Swaps in an antibody Fv against an SCP2 domain-containing protein

The target is an SCP2 domain-containing protein from Actinomycetota, or possibly one domain of it: MNDTRTIQFRVVMAKNDERVDGPDDADTVATIAKADAAMDPTVAFMRGKLKITGPTGPLFDALSSGRAAEVIARLLAG

The starting Fv, numbered sequentially along each chain: VH: EVQLQESGPGLVKPSQSLSLTCTVTGYSIADGIFWNWLRQLPGNKLEWMGYINDDGYAIYNPSLKRRISITRDTSKNQFFLQLNSVTTEDTATYYCARQEQDEHAAMDYWGQGTSVTVSS VL: DIQMTQTTSSLSASLGDRVTISCRASQDIEELLNWYQQKPDGTVKLLIYYADELESGVPSRFSGSGSGTDYSLTISNLDQDDIATYFCQQLANLPMTFGGGTKLEIK

A model of the two together, with the target as the first chain:
Amino acid sequence: MNDTRTIQFRVVMAKNDERVDGPDDADTVATIAKADAAMDPTVAFMRGKLKITGPTGPLFDALSSGRAAEVIARLLAG
Amino acid sequence: EVQLQESGPGLVKPSQSLSLTCTVTGYSIADGIFWNWLRQLPGNKLEWMGYINDDGYAIYNPSLKRRISITRDTSKNQFFLQLNSVTTEDTATYYCARQEQDEHAAMDYWGQGTSVTVSS
Amino acid sequence: DIQMTQTTSSLSASLGDRVTISCRASQDIEELLNWYQQKPDGTVKLLIYYADELESGVPSRFSGSGSGTDYSLTISNLDQDDIATYFCQQLANLPMTFGGGTKLEIK
């Protein structure tokens, strides 16, 4: 199972104001605007609001485990 | 035009595995779209089972999580459903459907449906 | 899971009539609601997405409305081709869930 690839999450709070979790050299970077960040992250991905660069595997692992929702909610709260 | 067609055995014995194929024509399953399995249980109960994406990663309905596997073969333009340890409660019409990655995220093309009976 | 309820399971109307099919969500789904038509032969077609937006190729006599937890599909000038079961589906949370369906019959 274990995908060793890494993921970084970004919540864009405002122009030039992003809250970030995860390594800067991550294999996958997932980015969502503040306005969309309360949405279920799997739904946000399906709707093209949670945007990624890199492979989708690390994102899908984080979605399936609930980690993506936890990280995005924490970044929102600050 | 995009067409989806389900195929597989119509009769499965309890405790065995149910395996279905969705064959897609008119569109490559590798092209960034979500490929879903759904089923209609008795009483018009439509249930989303899960989807697989263009990279081959899947998300499943938690109600099925230990029994379901969705896979694909891009060279044949097909994706597959496997449901393990079936019971008579898995008797349903099974559908495959395409879902676009856009702000509506709706299932715009569906297969014709295939009936599966699980008989004790 | 978000429960979707269509309290009317069967509806009978005449050609040319206007009917409204109701759908209620167990929580606010922020208009992330789709409507599907299932014909008697089992084929399924997307009609409405995002509560009130018509899918390409769907006649304008179909319309959707609603917000929050309460949604409806209206079919005007009923035609014989409208004999079908109609399902609402929410997209606000996974798993995606469907209403129990409303079967429309023309007398």

All structures here are computed, and every effect on binding is judged from those predicted complexes rather than measured.

The first trial is VL N93S, in CDR-L3, and its predicted effect is favorable for binding. Asn93 only grazes target Asp40 and Val43, and the smaller serine does the same. The new contact is elsewhere, a hydrogen bond from VH Tyr57 to target Asp3. A shorter side chain may let the Fv settle a little differently, but the local contacts do not explain the gain. This variant becomes the best design so far.

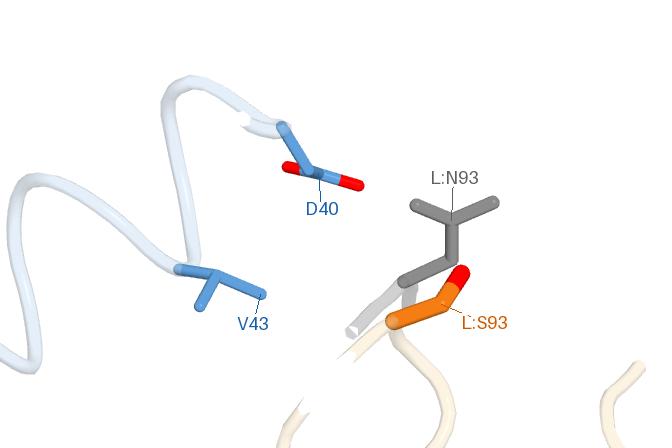
VL N93S with target Asp40 and Val43, the old side chain in gray, the new one in orange and the target's residues in blue. In every panel, a dashed line is a polar contact in that particular model; the discussion ignores those that don't recur across predictions.

What VH N53D produces, in the prediction, is much weaker binding. Asn53, in CDR-H2, hydrogen-bonds to target Thr56 and lies against target Phe60; with aspartate, the complex cannot be modelled with confidence. The shape hardly changes, but a neutral amide that can donate hydrogen bonds becomes a charged group that can only accept them. That charge is probably costly beside an aromatic ring and close to VH Asp55. Asn53 stays.

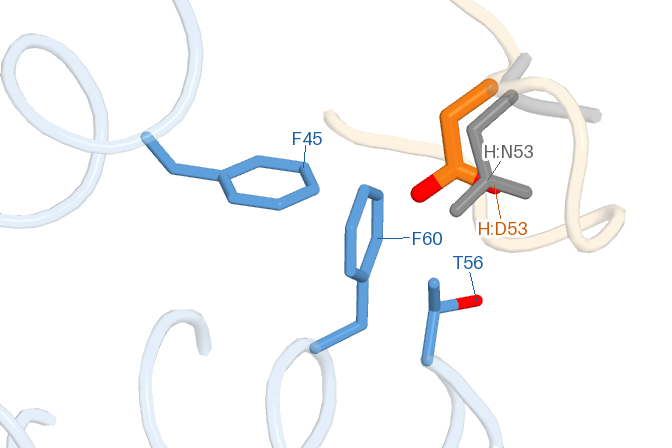
VH N53D, laid onto the earlier design's pose, with target Phe45, Thr56 and Phe60.

The VL L32Y variant is predicted to leave the Fv far less able to bind. Leu32, in CDR-L1, rests against target Arg47, whose long side chain offers a leucine some nonpolar surface. Tyrosine often pairs well with arginine, yet here no reliable pose emerges, so there are no new contacts to explain the loss. Leucine is kept.

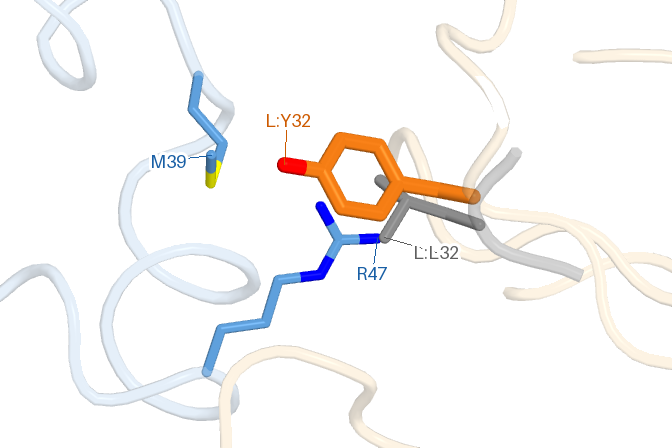
VL L32Y with target Met39 and Arg47.

With VL L32V at the same position, the modelled hold on the target is looser. Valine still reaches target Arg47, but its neighbors rearrange. VL Leu91 moves from Arg47 to target Met46, VL Met96 loses Met46, and VL Leu94 picks up target Val43. The shorter, branched side chain seems to support this cluster less well than leucine, and the swap is dropped.

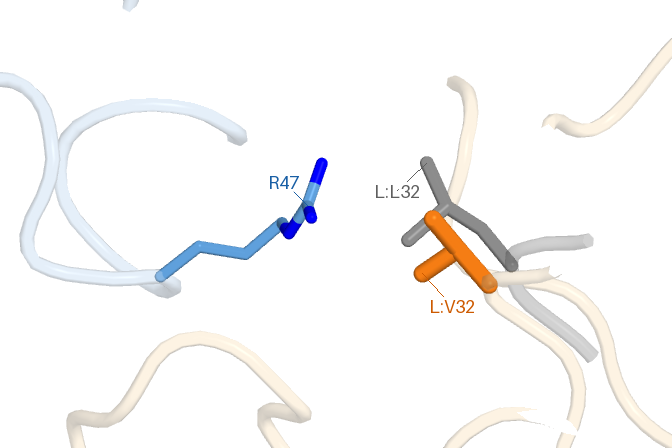
VL L32V with target Arg47.

The next trial combines VH F34L and VL M96L, and the computed effect is unfavorable. Phe34, in CDR-H1, covers both Phe45 and Met46 on a target helix, whereas leucine reaches only Met46. In CDR-L3, Leu96 touches Met46 as the methionine did. VH Ala105 gains contact with target Arg47, and VH Tyr57 loses its bond to target Asp3. Poorer nonpolar coverage of the helix could be the cause, but the cost cannot be assigned to either swap, and neither is carried forward.

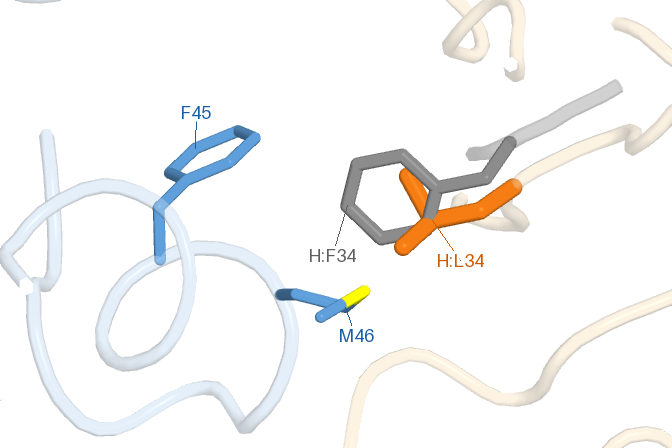
VH F34L with target Phe45 and Met46.

VH A30T together with VL S93N gives weaker predicted binding. VH position 30, in CDR-H1, makes no lasting contact with the target as alanine or threonine. The restored VL Asn93 skims target Asp40 and Val43, and the bond from VH Tyr57 to target Asp3 disappears. This looks like the first trial run backward, though a contribution from the threonine cannot be excluded. VH Ala30 and VL Ser93 remain.

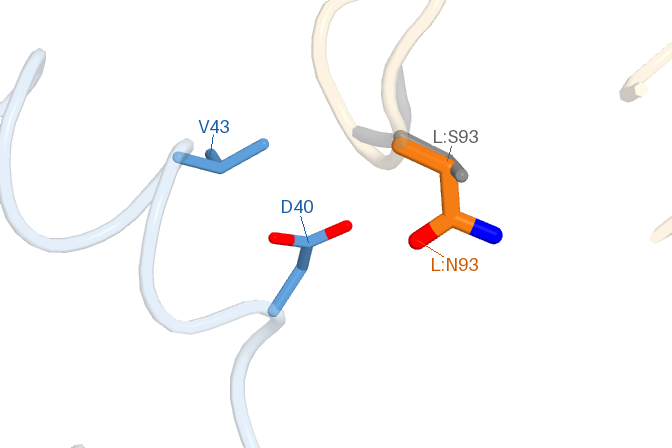
VL S93N with target Asp40 and Val43.

The VH D55G variant is expected to be much less able to bind. Asp55, in CDR-H2, sits against target Thr56 and hydrogen-bonds to both its side chain and its backbone. Glycine hardly reaches that residue, and VH Asn53 loses its own bond to Thr56 as well. The aspartate appears to organize a small polar network that its neighbor depends on, and glycine may also make the loop more flexible. Asp55 is retained.

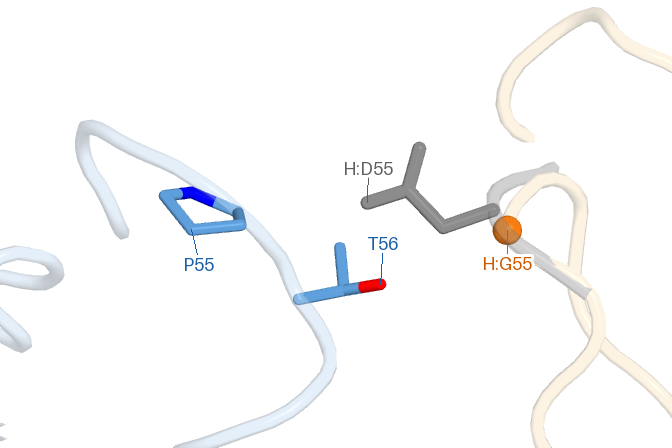
VH D55G with target Pro55 and Thr56.

Pairing VH D55L with VL L94I makes the predicted hold far looser. In the best design so far, VH Asp55 bonds to target Thr56, while VL Leu94, in CDR-L3, leans on target Thr42 and Met46. The variant has no trustworthy placement on the target. Leucine, like glycine, has no side-chain group to bond with the threonine, which makes position 55 the natural suspect, but the isoleucine may contribute too. Both swaps are discarded.

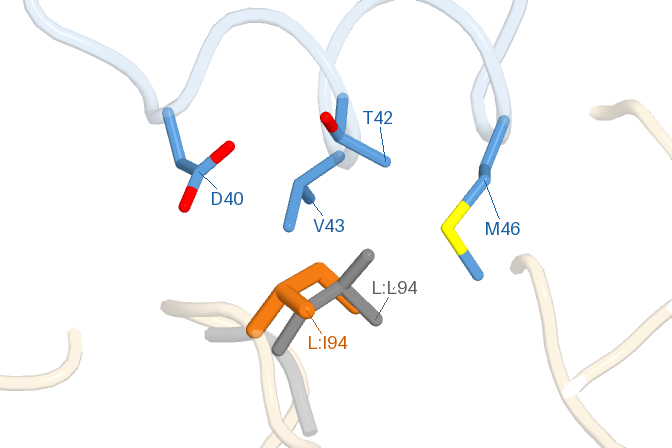
VL L94I with target Asp40, Thr42, Val43 and Met46.

For VL A92K, the predicted effect on binding is unfavorable. Ala92, in CDR-L3, just brushes target Val43. Lysine comes marginally into range of target Asp40 too, but forms no salt bridge with it. VL Leu94 actually gains a backbone hydrogen bond to Asp40 and a contact with Val43, so the contacts do not account for the decline. Alanine stays.

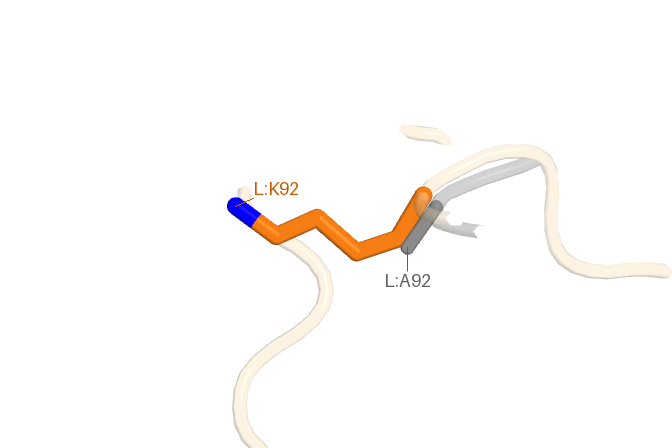
VL A92K, with no target residue close enough to be drawn.

What VL L32W produces in the model is weaker binding. Tryptophan lies against target Arg47 as leucine did, but the contacts around it shift. VL Leu91 trades its packing against Arg47 for a backbone hydrogen bond, VH Glu103 loses its backbone bond to that arginine, and VL Leu94 moves from target Met46 to Val43. Since tryptophan keeps a pose where the smaller tyrosine does not, bulk alone is not the explanation. Leucine, which is kept, seems to fit the arrangement around Arg47 better than any of the replacements.

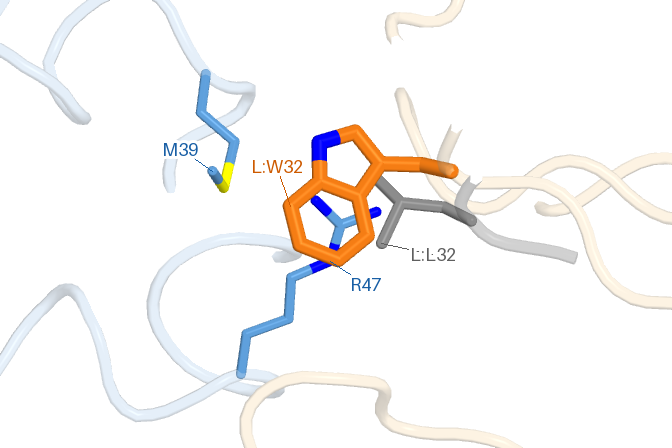
VL L32W with target Met39 and Arg47.

The variant carrying VH F34I and VL S93I is predicted to be far less able to bind. It replaces the ring over target Phe45 and Met46, and the small polar residue at the edge of target Asp40 and Val43, with stiff, beta-branched side chains. The resulting complex is too uncertain to read. Either isoleucine could fit poorly, and the trial cannot separate them, so both are left behind.

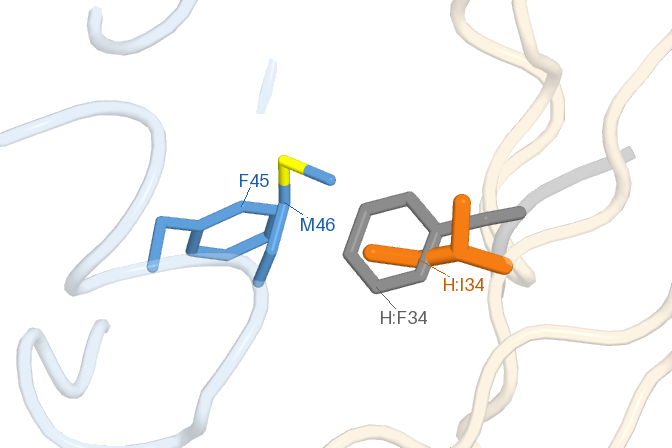
VH F34I with target Phe45 and Met46.

With VL L94S, the computed hold on the target is tighter. Leu94 lies against target Thr42 and Met46. Serine gives up Met46, keeps Thr42 and makes a backbone hydrogen bond to target Asp40, and the adjacent VL Ser93 now bonds to Asp40 as well. The smaller residue plausibly lets CDR-L3 settle against this acidic loop residue. VH Tyr57 loses its bond to target Asp3, which is evidently dispensable. This is now the best design so far.

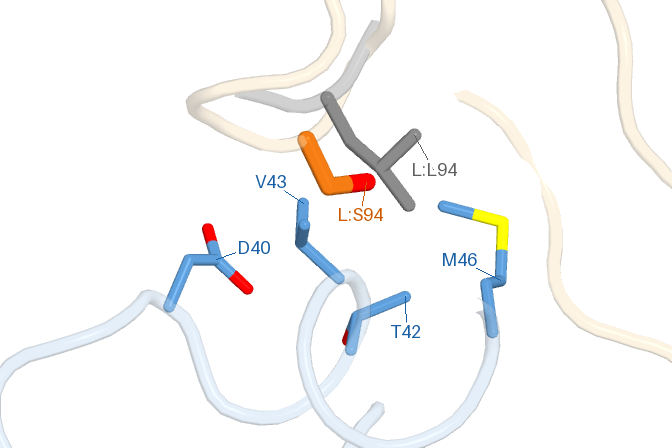
VL L94S with target Asp40, Thr42, Val43 and Met46.

VH Y57L has a strongly unfavorable predicted effect. Tyr57, in CDR-H2, lies over target Gly57 and Phe60 and hydrogen-bonds to target Arg5. Leucine keeps the nonpolar contacts but cannot make the bond, and a new salt bridge from VH Glu103 to target Arg47 does not compensate. The inference is that this position needs a polar group as well as contact with the helix. Tyrosine is kept.

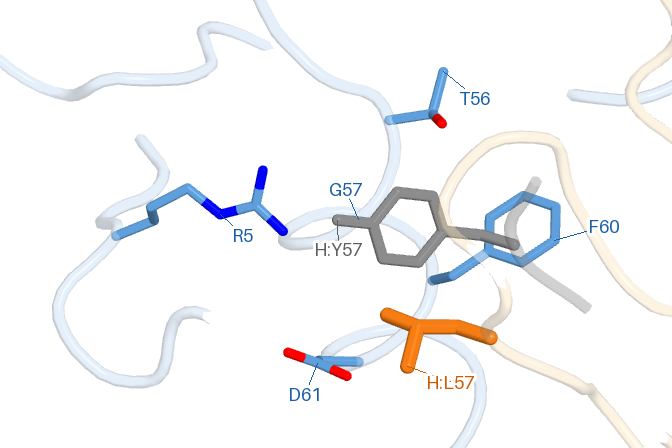
VH Y57L with target Arg5, Thr56, Gly57, Phe60 and Asp61.

Next door, VH A58F produces weaker predicted binding. Ala58 is only just within reach of target Phe60, and the new ring instead meets target Met1. A chain terminus is often mobile and probably offers little to hold on to, though the contacts show no clear cause for the loss. The swap is not adopted.

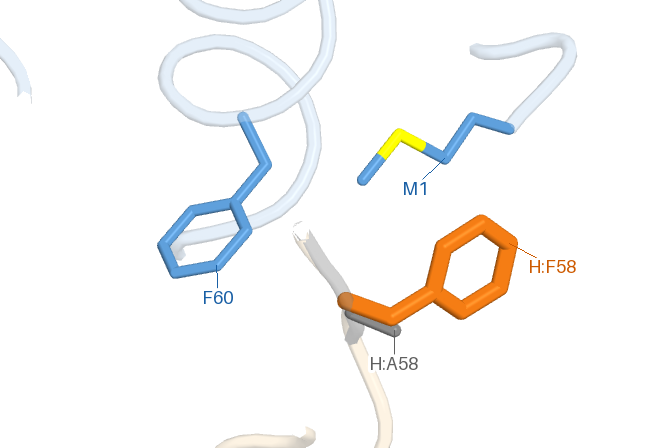
VH A58F with target Met1 and Phe60.

The VL A92T variant is expected to leave the Fv about as able to bind as before. Threonine, like alanine, makes only glancing contact with target Asp40 and Val43, and its hydroxyl finds no partner on the target. This peripheral position seems to tolerate a small side chain without profiting from it, so the best design so far keeps Ala92.

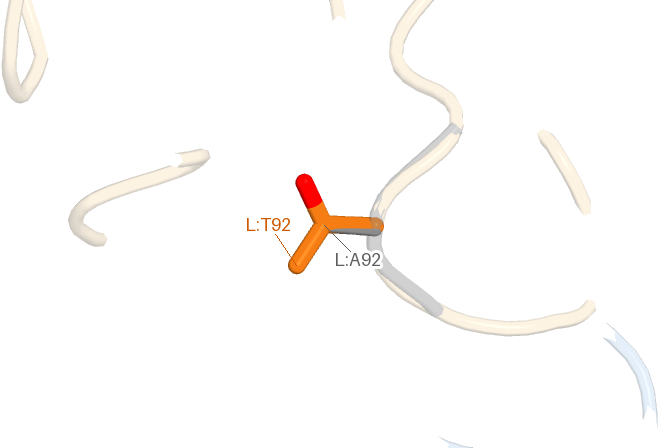
VL A92T, with no target residue close enough to be drawn.

With VH F34L and VH Y57D together, the predicted hold is tighter. Leu34 again keeps target Met46 and gives up Phe45, but this time VH Gln101, in CDR-H3, comes to rest against that ring. Asp57 lacks the tyrosine's bond to target Arg5. Instead it hydrogen-bonds to target Thr56 and the backbone of target Gly57, while lying against Thr56 and Phe60. These residues are at the start of a helix, where exposed backbone amides suit a carboxylate. That fits the idea that position 57 needs a hydrogen-bonding side chain, although neither swap is tested alone and the credit belongs to the pair. Both enter the best design so far.

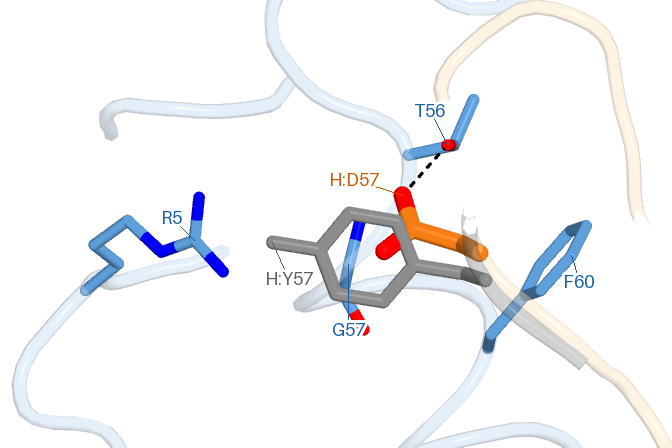
VH Y57D with target Arg5, Thr56, Gly57 and Phe60.

Tried on this new background, VH N53D again has a strongly unfavorable predicted effect. This time there is a pose to inspect. Asp53 keeps the asparagine's bond to target Thr56 and its contact with Phe60, and fits closely against Thr56, while VH Asp57 gains packing against target Gly57. Those contacts do not explain the loss. Charge is the likelier reason, as before, now with aspartates at VH 53, 55 and 57 crowding one threonine. Asn53 stays.

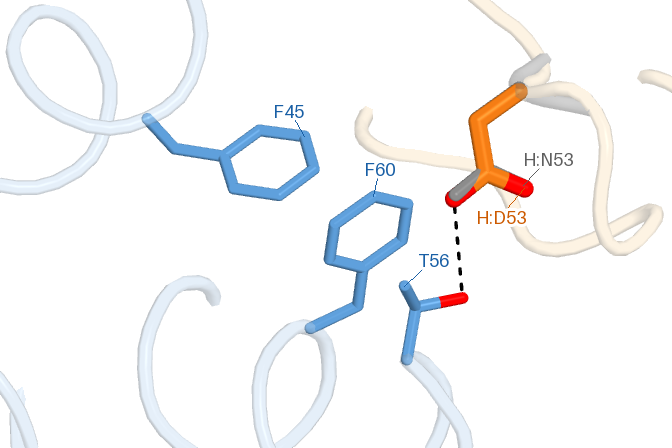
VH N53D with target Phe45, Thr56 and Phe60.

The best design overall carries VH F34L and Y57D with VL N93S and L94S. It is predicted to bind far better than the starting Fv, and its interface is modelled with confidence.

Its sequence is: VH: EVQLQESGPGLVKPSQSLSLTCTVTGYSIADGILWNWLRQLPGNKLEWMGYINDDGDAIYNPSLKRRISITRDTSKNQFFLQLNSVTTEDTATYYCARQEQDEHAAMDYWGQGTSVTVSS VL: DIQMTQTTSSLSASLGDRVTISCRASQDIEELLNWYQQKPDGTVKLLIYYADELESGVPSRFSGSGSGTDYSLTISNLDQDDIATYFCQQLASSPMTFGGGTKLEIK

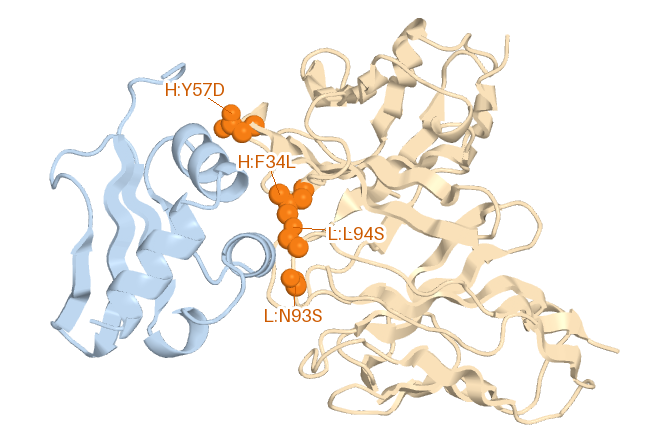
The whole final complex, with the target in pale blue, the Fv in pale orange and the side chains that differ from the start as orange spheres.

The predictions favor a binder that surrounds target Met46 with nonpolar surface and makes polar contacts to either side. VH Leu34, Tyr51, Gln101 and Ala105 and VL Met96 enclose the methionine, while VH Tyr51 and Ile59 cover target Phe60, with Ile59 also reaching Leu63. CDR-H3, which no swap tests, bonds to the target backbone from Phe45 to Arg47 through VH Gln101, Asp102 and Glu103, and Glu103 forms a salt bridge with target Lys49.

Around target Thr56 and Gly57, the models prefer a neutral amide at VH 53, aspartate at VH 55 and a hydrogen-bonding side chain at VH 57, best of all aspartate accompanied by VH Leu34. Target Arg47 is met by leucines at VL 32 and 91, and target Asp40 is best served by small polar residues, the serines at VL 93 and 94. The predictions argue against a negative charge at VH 53, stripping the polar group from VH 55 or 57, valine, tyrosine or tryptophan at VL 32, and large side chains on the fringe, such as phenylalanine at VH 58 or lysine at VL 92.